Editing a minibinder against a Nudix hydrolase domain-containing protein

Target sequence: MNPPARDLAQYIANRSHIVVKAAVRAENEQGELLLIQHAEHGHWRIPAGQMRPGEAIEDTAHRELWEETGWTTDHMTLEGLHSGPNLRHLHASGDEEYFVIAMFRAHIVQDSLVESRVNSEAGLKFFDLKSLPRLNDLSRLLLRYSEIE

Starting binder: SRRRYRRRFRRLLRLFRRFIRRLLKFLGFSKREQREALRQARKRAKRIRKRHKGKGAVIALKAMMKRFVKYILYKYRRKLERRRRR

Predicted complex (target, then binder):
């Protein structure tokens, strides 16, 4: 039996995309990792986001760090580039995204008193690397890659 | 009092938004880029008001202002680097 395979192939063919993202491993002077908590799931993640047309990927990293956390730094370097079938997201619509992720390392200088107060309500906190909270899958994978390096 | 610090916060935010508009204009950013920066400043100030009260909110606002200027200068540096590479 040959159901409407042509219609299905058309439907599927327009729903897979390669998406370039930047992710930021941001650490303070004490070596603590900056993480953002997802309100719905409670899982924590590193700052990350999609490259926009007209950006260089390092600009994406700076923009996502700024927009998601309110931090910026002059000390950001590219650590590596990650891709593969495990770096993907399936949308509820059936659309698939496969990621190419540029991983950046950033050094954050904190003003101790005020910046401690800014973190708590936004689900934004620096964590000791030995005591990381529950991470989403993508962050866990990316941080493993960084540790191997 | 709380009322005094609320007035101080509002005045400081108003002065800051005027400052960043002038800075961005001086550095040659477009009007669209200026409007986006002002929107971001207001958004970040709103978060601070939710999380902090009184003197603490004013202190947090000042810290945010400092980082915001630093981010604007990053964007300007990147603008210059792109011109050199043409």
């Amino acid at each position: 039996m040959n159901p409407p395979a042509r219609d299905l192939a058309q439907y599927i063919a327009n729903r897979s995309h390669i998406v370039v993202k930047a992710a930021v491993r941001a650490e303070n002077e004490q070596g603590e990792l900056l993480l953002i908590q997802h309100a719905e799931h409670g899982h924590w993640r590193i700052p990350a986001g999609q490259m926009r047309p007209g950006e260089a990927i390092e600009d994406t990293a700076h923009r996502e760090l700024w927009e998601e956390t309110g931090w910026t730094t002059d000390h950001m370097t590219l650590e590596g580039l990650h891709s593969g079938p495990n770096l993907r997201h399936l949308h509820a619509s059936g659309d698939e995204e496969y990621f190419v992720i540029a991983m950046f390392r950033a050094h954050i200088v904190q003003d101790s008193l005020v910046e401690s107060r800014v973190n708590s309500e936004a689900g934004l906190k620096f964590f000791d690397l030995k005591s990381l909270p529950r991470l989403n899958d993508l962050s866990r994978l990316l941080l493993r890659y960084s540790e191997i390096e | 009092s709380r009322r005094r610090y609320r007035r101080r916060f509002r005045r400081l935010l108003r002065l800051f938004r005027r400052f960043i508009r002038r800075l961005l204009k001086f550095l040659g950013f477009s009007k669209r880029e200026q409007r986006e920066a002002l929107r971001q400043a207001r958004k970040r100030a709103k978060r601070i008001r939710k999380r902090h009260k009184g003197k603490g909110a004013v202190i947090a606002l000042k810290a945010m202002m400092k980082r915001f200027v630093k981010y604007i200068l990053y964007k300007y540096r990147r603008k210059l680097e792109r011109r050199r590479r043409r």

All structures and outcomes here are computed, not measured, so any statement about binding is a prediction.

1. Q: Binder Y71 packs against target H62, R63, W66 and T72, while binder Y74 hydrogen-bonds to target D59 and touches H62. What do Y71T and Y74R do to the baseline, the best design so far?

A: The variant underperforms badly in silico, with no reliable docked structure. Removing both rings probably strips away much of the packing against the target helix.

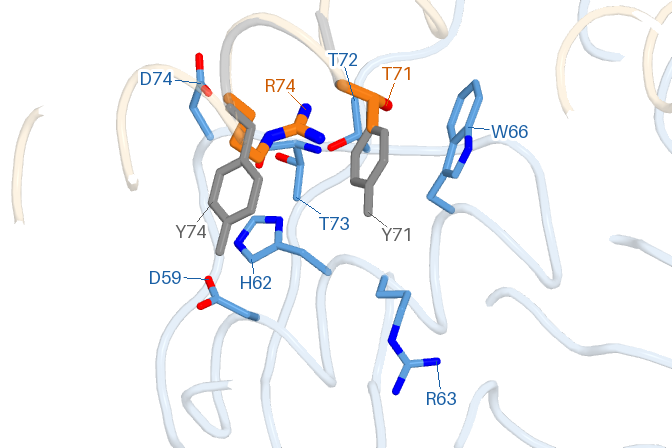
Y71T and Y74R overlaid on the baseline pose near target H62 and W66, with old side chains gray, new ones orange and target residues blue. Dashes in these pictures mark polar contacts in a single prediction; the discussion ignores those that don't recur across predictions.

2. Q: Binder loop residue H52 touches target V118, and binder R78 forms salt bridges with target E58 and D59. How do H52W, Y74L and R78H fare?

A: They underperform severely in silico. W52 reaches target V118, N119 and A122, but the binder shifts, L74 loses target D59 and H62, and H78 finds no lasting partner. Losing the acidic patch may outweigh the added loop contacts.

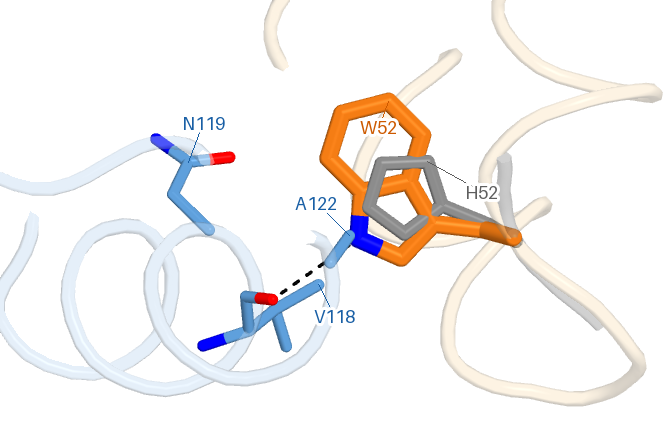
H52W by target V118, N119 and A122, with the old binder overlaid on the new pose.

3. Q: Binder R67 hydrogen-bonds to the backbone of target G70, packs against W71 and pairs with E115. What follows from R67Y with Y71L?

A: The variant falls far below the baseline in silico and cannot be placed with confidence. Tyrosine lacks arginine's charge and leucine lacks a ring, so either edit could be responsible.

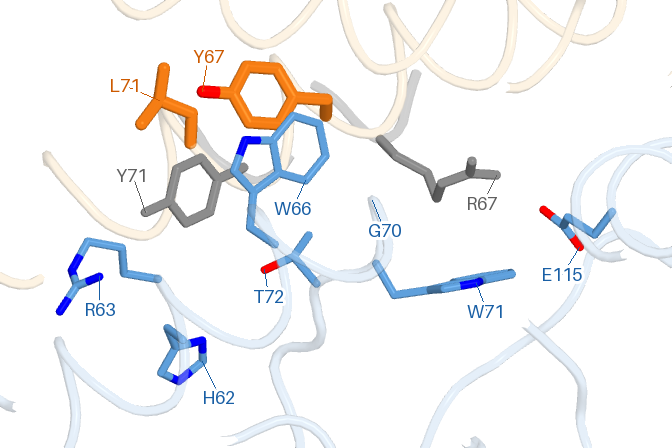
R67Y and Y71L overlaid on the baseline pose near target W66, G70 and E115.

4. Q: Binder F68 rests on target W66, and binder R78 pairs with target E58 and D59. What about F68W with R78E?

A: This pair underperforms in silico. W68 still touches target W66, but E78 replaces the salt bridges with a negative charge beside target D59, the likelier cause.

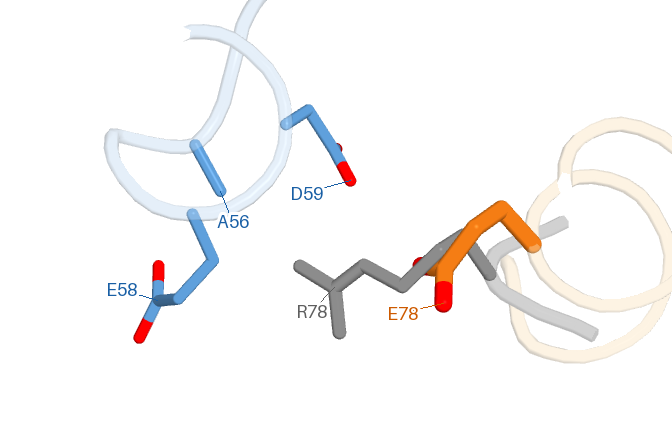
R78E beside target E58 and D59.

5. Q: Binder R82, like R78, pairs with target D59, while binder Y71 lies on the target helix. How do Y71S, R78Y and R82V compare?

A: They underperform heavily in silico, leaving no dependable pose. Ring packing and charge pairing are removed together, so their shares cannot be separated.

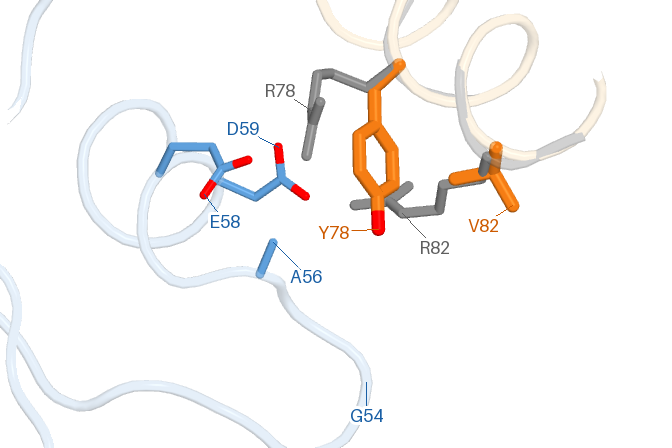
R78Y and R82V overlaid on the baseline pose near target E58 and D59.

6. Q: Binder R51 grazes target E121 and A122, and binder A63 has no stable contact. What do R51N and A63G bring?

A: The variant outperforms in silico and becomes the baseline. N51 hydrogen-bonds to target E121 and the A122 backbone, G63 brushes target E115, and binder R47 gains a salt bridge to target E121. A short amide may fit this loop better than arginine, though neither edit is tested alone.

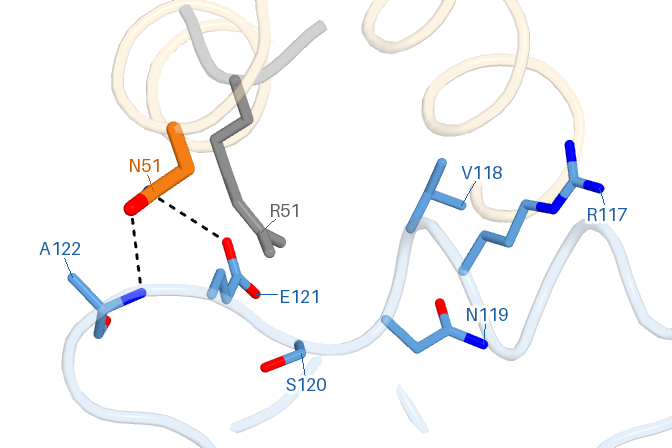
R51N beside target E121 and A122.

7. Q: Binder R67 engages target G70, W71 and E115, and binder Y74 engages target D59 and H62. What happens with R67E and Y74A?

A: In silico, the pair underperforms by a wide margin. The binder moves: E67 meets target W66, W71 and T72 without the E115 salt bridge, A74 only skims target D74, and N51 loses its hydrogen bonds. The original side chains probably help hold the binder in register.

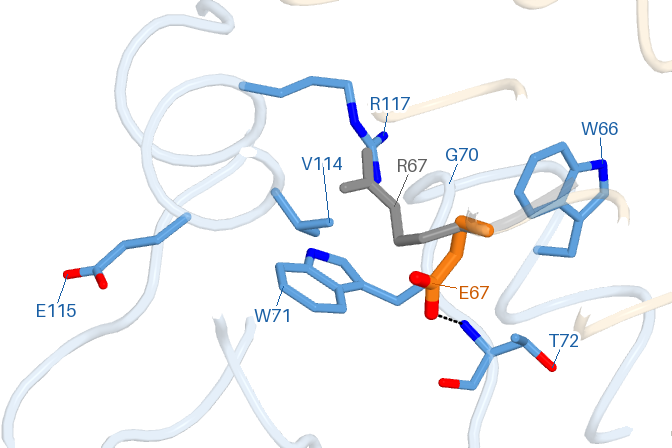
R67E near target W66, W71, T72 and E115.

8. Q: Binder E36 sits near the like-charged target E67, and binder R82 pairs with target D59. How do E36D and R82K fare?

A: The variant underperforms in silico. D36 withdraws from the target, while K82 keeps the salt bridge and adds a hydrogen bond to the target G54 backbone. Binder N51 loses its bond to target E121, but the contacts offer no clear explanation.

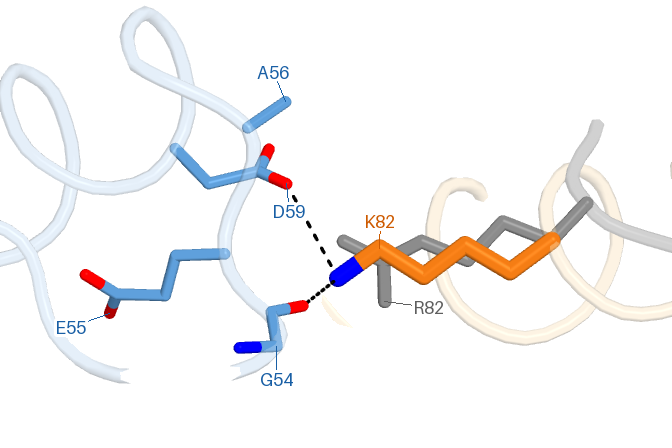
R82K near target G54 and D59.

9. Q: Binder A37 has no regular partner, G56 grazes target V118, and F68 rests on target W66. What comes of A37Q, G56D and F68A?

A: Together they outperform in silico, and all are carried forward. D56 pairs with target R117 and packs against V118, plausibly driving the gain. Q37 brushes target W66 and A68 still touches it, suggesting that position 68 needs no ring. Binder N51 again loses its bond to target E121, so that bond looks dispensable.

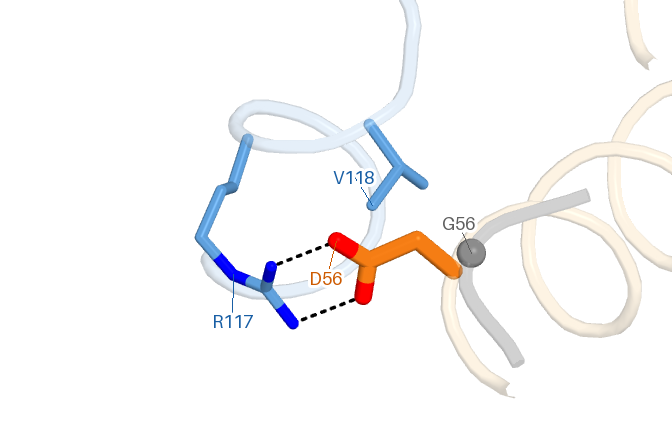
G56D beside target R117 and V118.

10. Q: Binder Q40 packs against target E67, and binder R82 pairs with target D59. What is the effect of Q40M and R82Y?

A: The variant ties in silico, so the baseline stays. M40 keeps the packing, and Y82 hydrogen-bonds to target D59, suggesting that position 82 needs no positive charge.

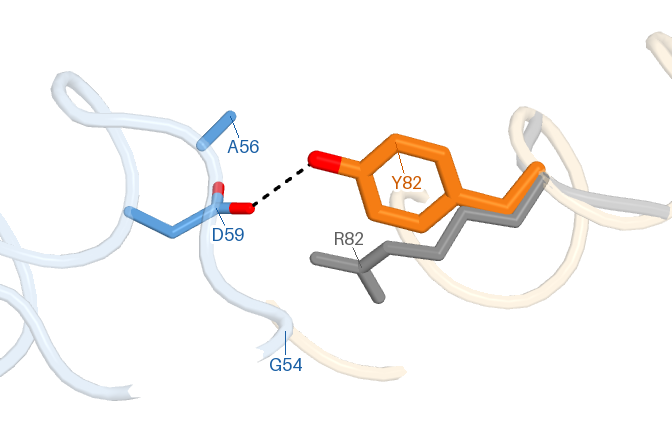
R82Y near target D59.

11. Q: Binder K70 touches target T72, next to binder Y71 on target H62, R63 and W66. What do K70D and Y71D do?

A: The variant underperforms drastically in silico, with no trustworthy pose. Aspartates offer little packing and may be repelled by this largely acidic surface. Every Y71 replacement so far loses the pose, though always alongside other edits.

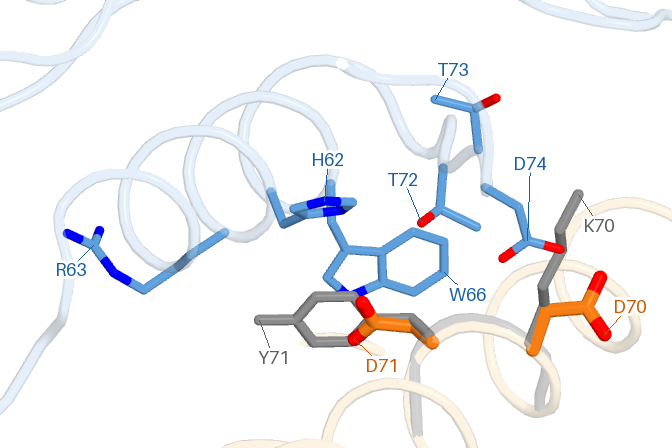
K70D and Y71D overlaid on the baseline pose near target H62, W66 and T72.

12. Q: Binder R44 hydrogen-bonds to the backbone of target W66 and E67 and touches W66 and G70, while binder R82 pairs with target D59. How does R44H with R82Y compare?

A: It outperforms in silico and becomes the baseline. H44 keeps the W66 backbone bond and packs against target W66, E67 and G70, while Y82 bonds to target D59. Binder K43 now bonds to the target E67 backbone, binder R47 reaches target L124, and binder H52 bonds to target E121. Since R82Y appeared neutral in variant 10, the compact histidine is the likelier contributor.

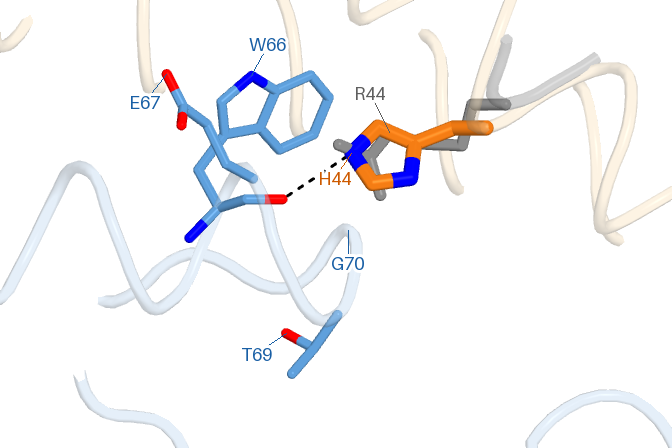
R44H beside target W66, E67 and G70.

13. Q: Binder Q40 touches target E67, and binder H44 bonds to the target W66 backbone. What about Q40H with H44W?

A: These edits underperform in silico. H40 adds a hydrogen bond to target E67, but W44 leaves W66 for target E68, T69, G70 and L124, and binder D56 loses its salt bridge to target R117. Tryptophan may be too bulky for the histidine's niche.

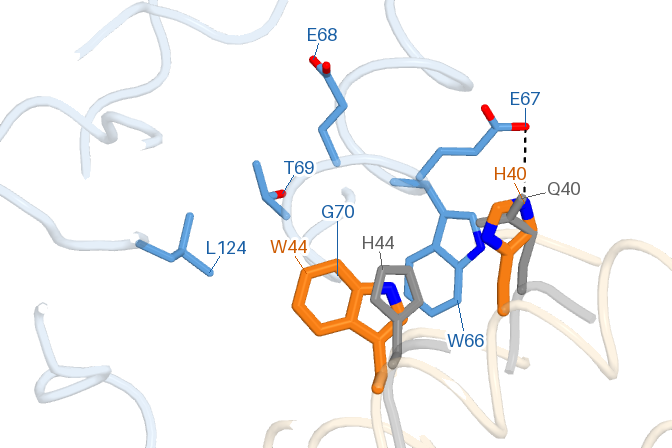
Q40H and H44W near target W66, E67, T69 and L124.

14. Q: Binder R32 makes no lasting contact, and binder Q40 touches target E67. What do R32E and Q40M change?

A: In silico, the variant is level with the baseline and is not kept. E32 stays clear of the target and M40 preserves the packing, which likely explains the tie.

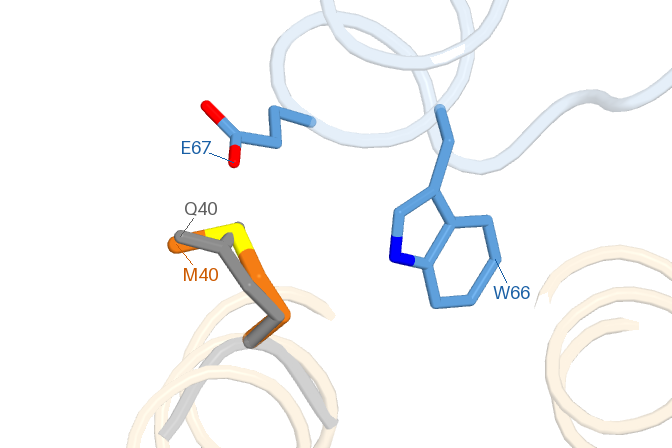
Q40M near target W66 and E67.

15. Q: Binder Q40 touches target E67, binder H52 bonds to target E121 and the V118 backbone, and binder K79 has no stable partner. How do Q40M, H52Y and K79M fare?

A: They roughly match the baseline in silico, leaving it in place. Y52 keeps target E121 but gives up V118, M40 adds target W66, and M79 remains free. Small gains and losses may cancel.

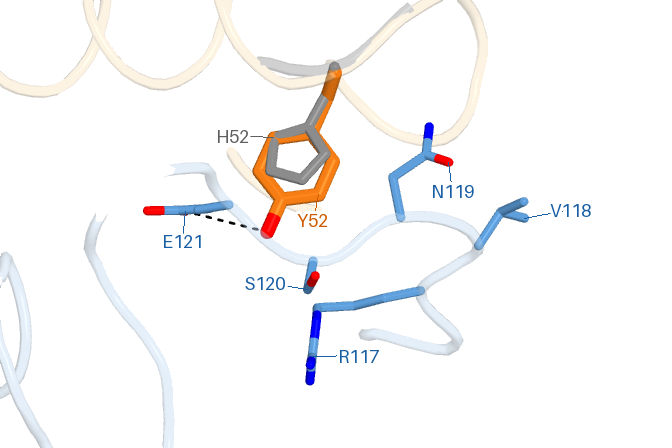
H52Y near target V118 and E121.

16. Q: Binder Q37 brushes target W66, and binder Y82 bonds to target D59. What follows from Q37M and Y82E?

A: The result is about even in silico, and neither edit is kept. M37 still only skims target W66, while E82 puts a like charge near target D59. Position 82, near the binder's end, seems more forgiving than position 78.

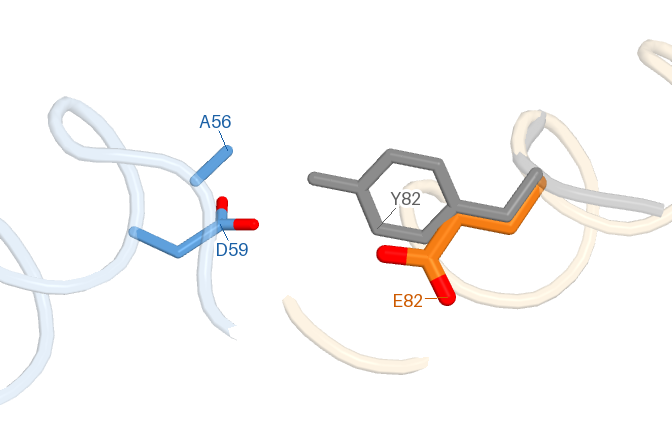
Y82E near target A56 and D59.

17. Q: Binder I48 grazes target E121, binder N51 bonds to the target A122 backbone, and binder D56 pairs with target R117. What do I48R, N51K and D56A do?

A: The variant underperforms in silico. R48 gains bonds to target E115 and the T69 backbone, but K51 merely packs against target E121 and A122, and A56 loses target R117. Binder R47 and H52 also lose their bonds to this loop, which probably outweighs the gains.

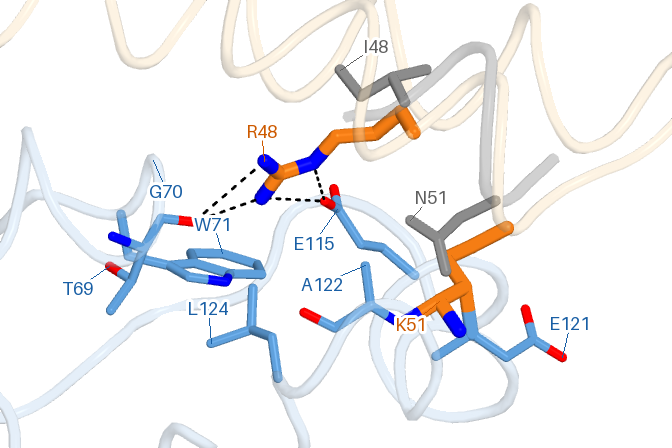
I48R and N51K near target T69, E115, E121 and A122.

18. Q: Binder E36 lies near target E67, binder A68 touches target W66, and binder Y74 engages target D59 and H62. How do E36L, A68E and Y74V compare?

A: They underperform in silico. L36 leaves the target and E68 still touches target W66, while V74 keeps target H62 but loses D59. The missing tyrosine is a plausible cause, although binder K43, R47 and H52 also lose contacts.

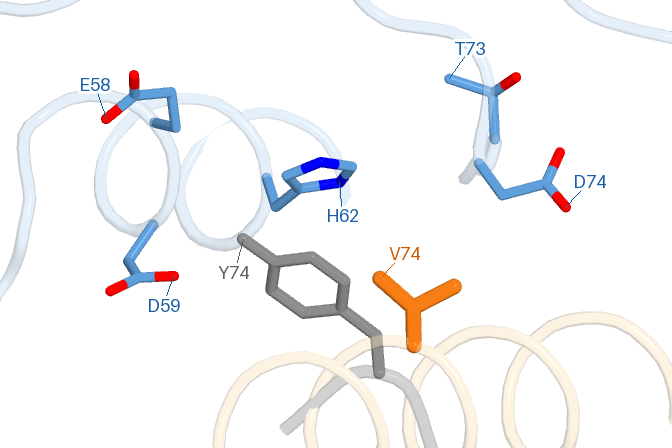
Y74V near target D59 and H62.

The best design is variant 12, which far outperforms the start in silico and has a confidently predicted interface. It carries A37Q, R44H, R51N, G56D, A63G, F68A and R82Y.

Final binder: SRRRYRRRFRRLLRLFRRFIRRLLKFLGFSKREQREQLRQARKHAKRIRKNHKGKDAVIALKGMMKRAVKYILYKYRRKLEYRRRR

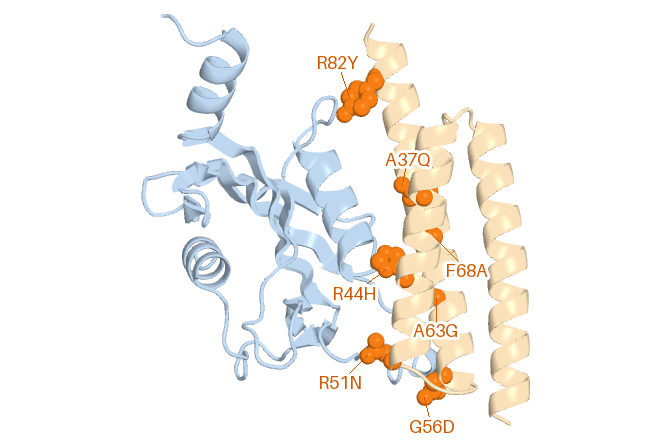
The final complex, with the target pale blue, the binder pale orange and side chains that differ from the start as orange spheres.

Along the target helix, the predictions favor tyrosine at binder position 71 against target H62, R63 and W66, tyrosine at 74 against target D59 and H62, and arginine at 78 facing target E58 and D59. Where that helix ends, they favor a compact histidine at binder 44 and arginine at 67, bonding to the target backbone at W66 and G70. At the target's R117 to A122 loop, they favor arginine at binder 47, a short amide at 51, a hydrogen-bonding ring at 52 and an acid at 56.

Binder positions 32, 37, 40, 79 and 82 appear more tolerant, and alanine suffices at 68. The predictions argue against replacing either central tyrosine, putting acids at binder 67 or 78, or adding tryptophan's bulk at 44. Because the edits always come in groups, each of these preferences is an inference.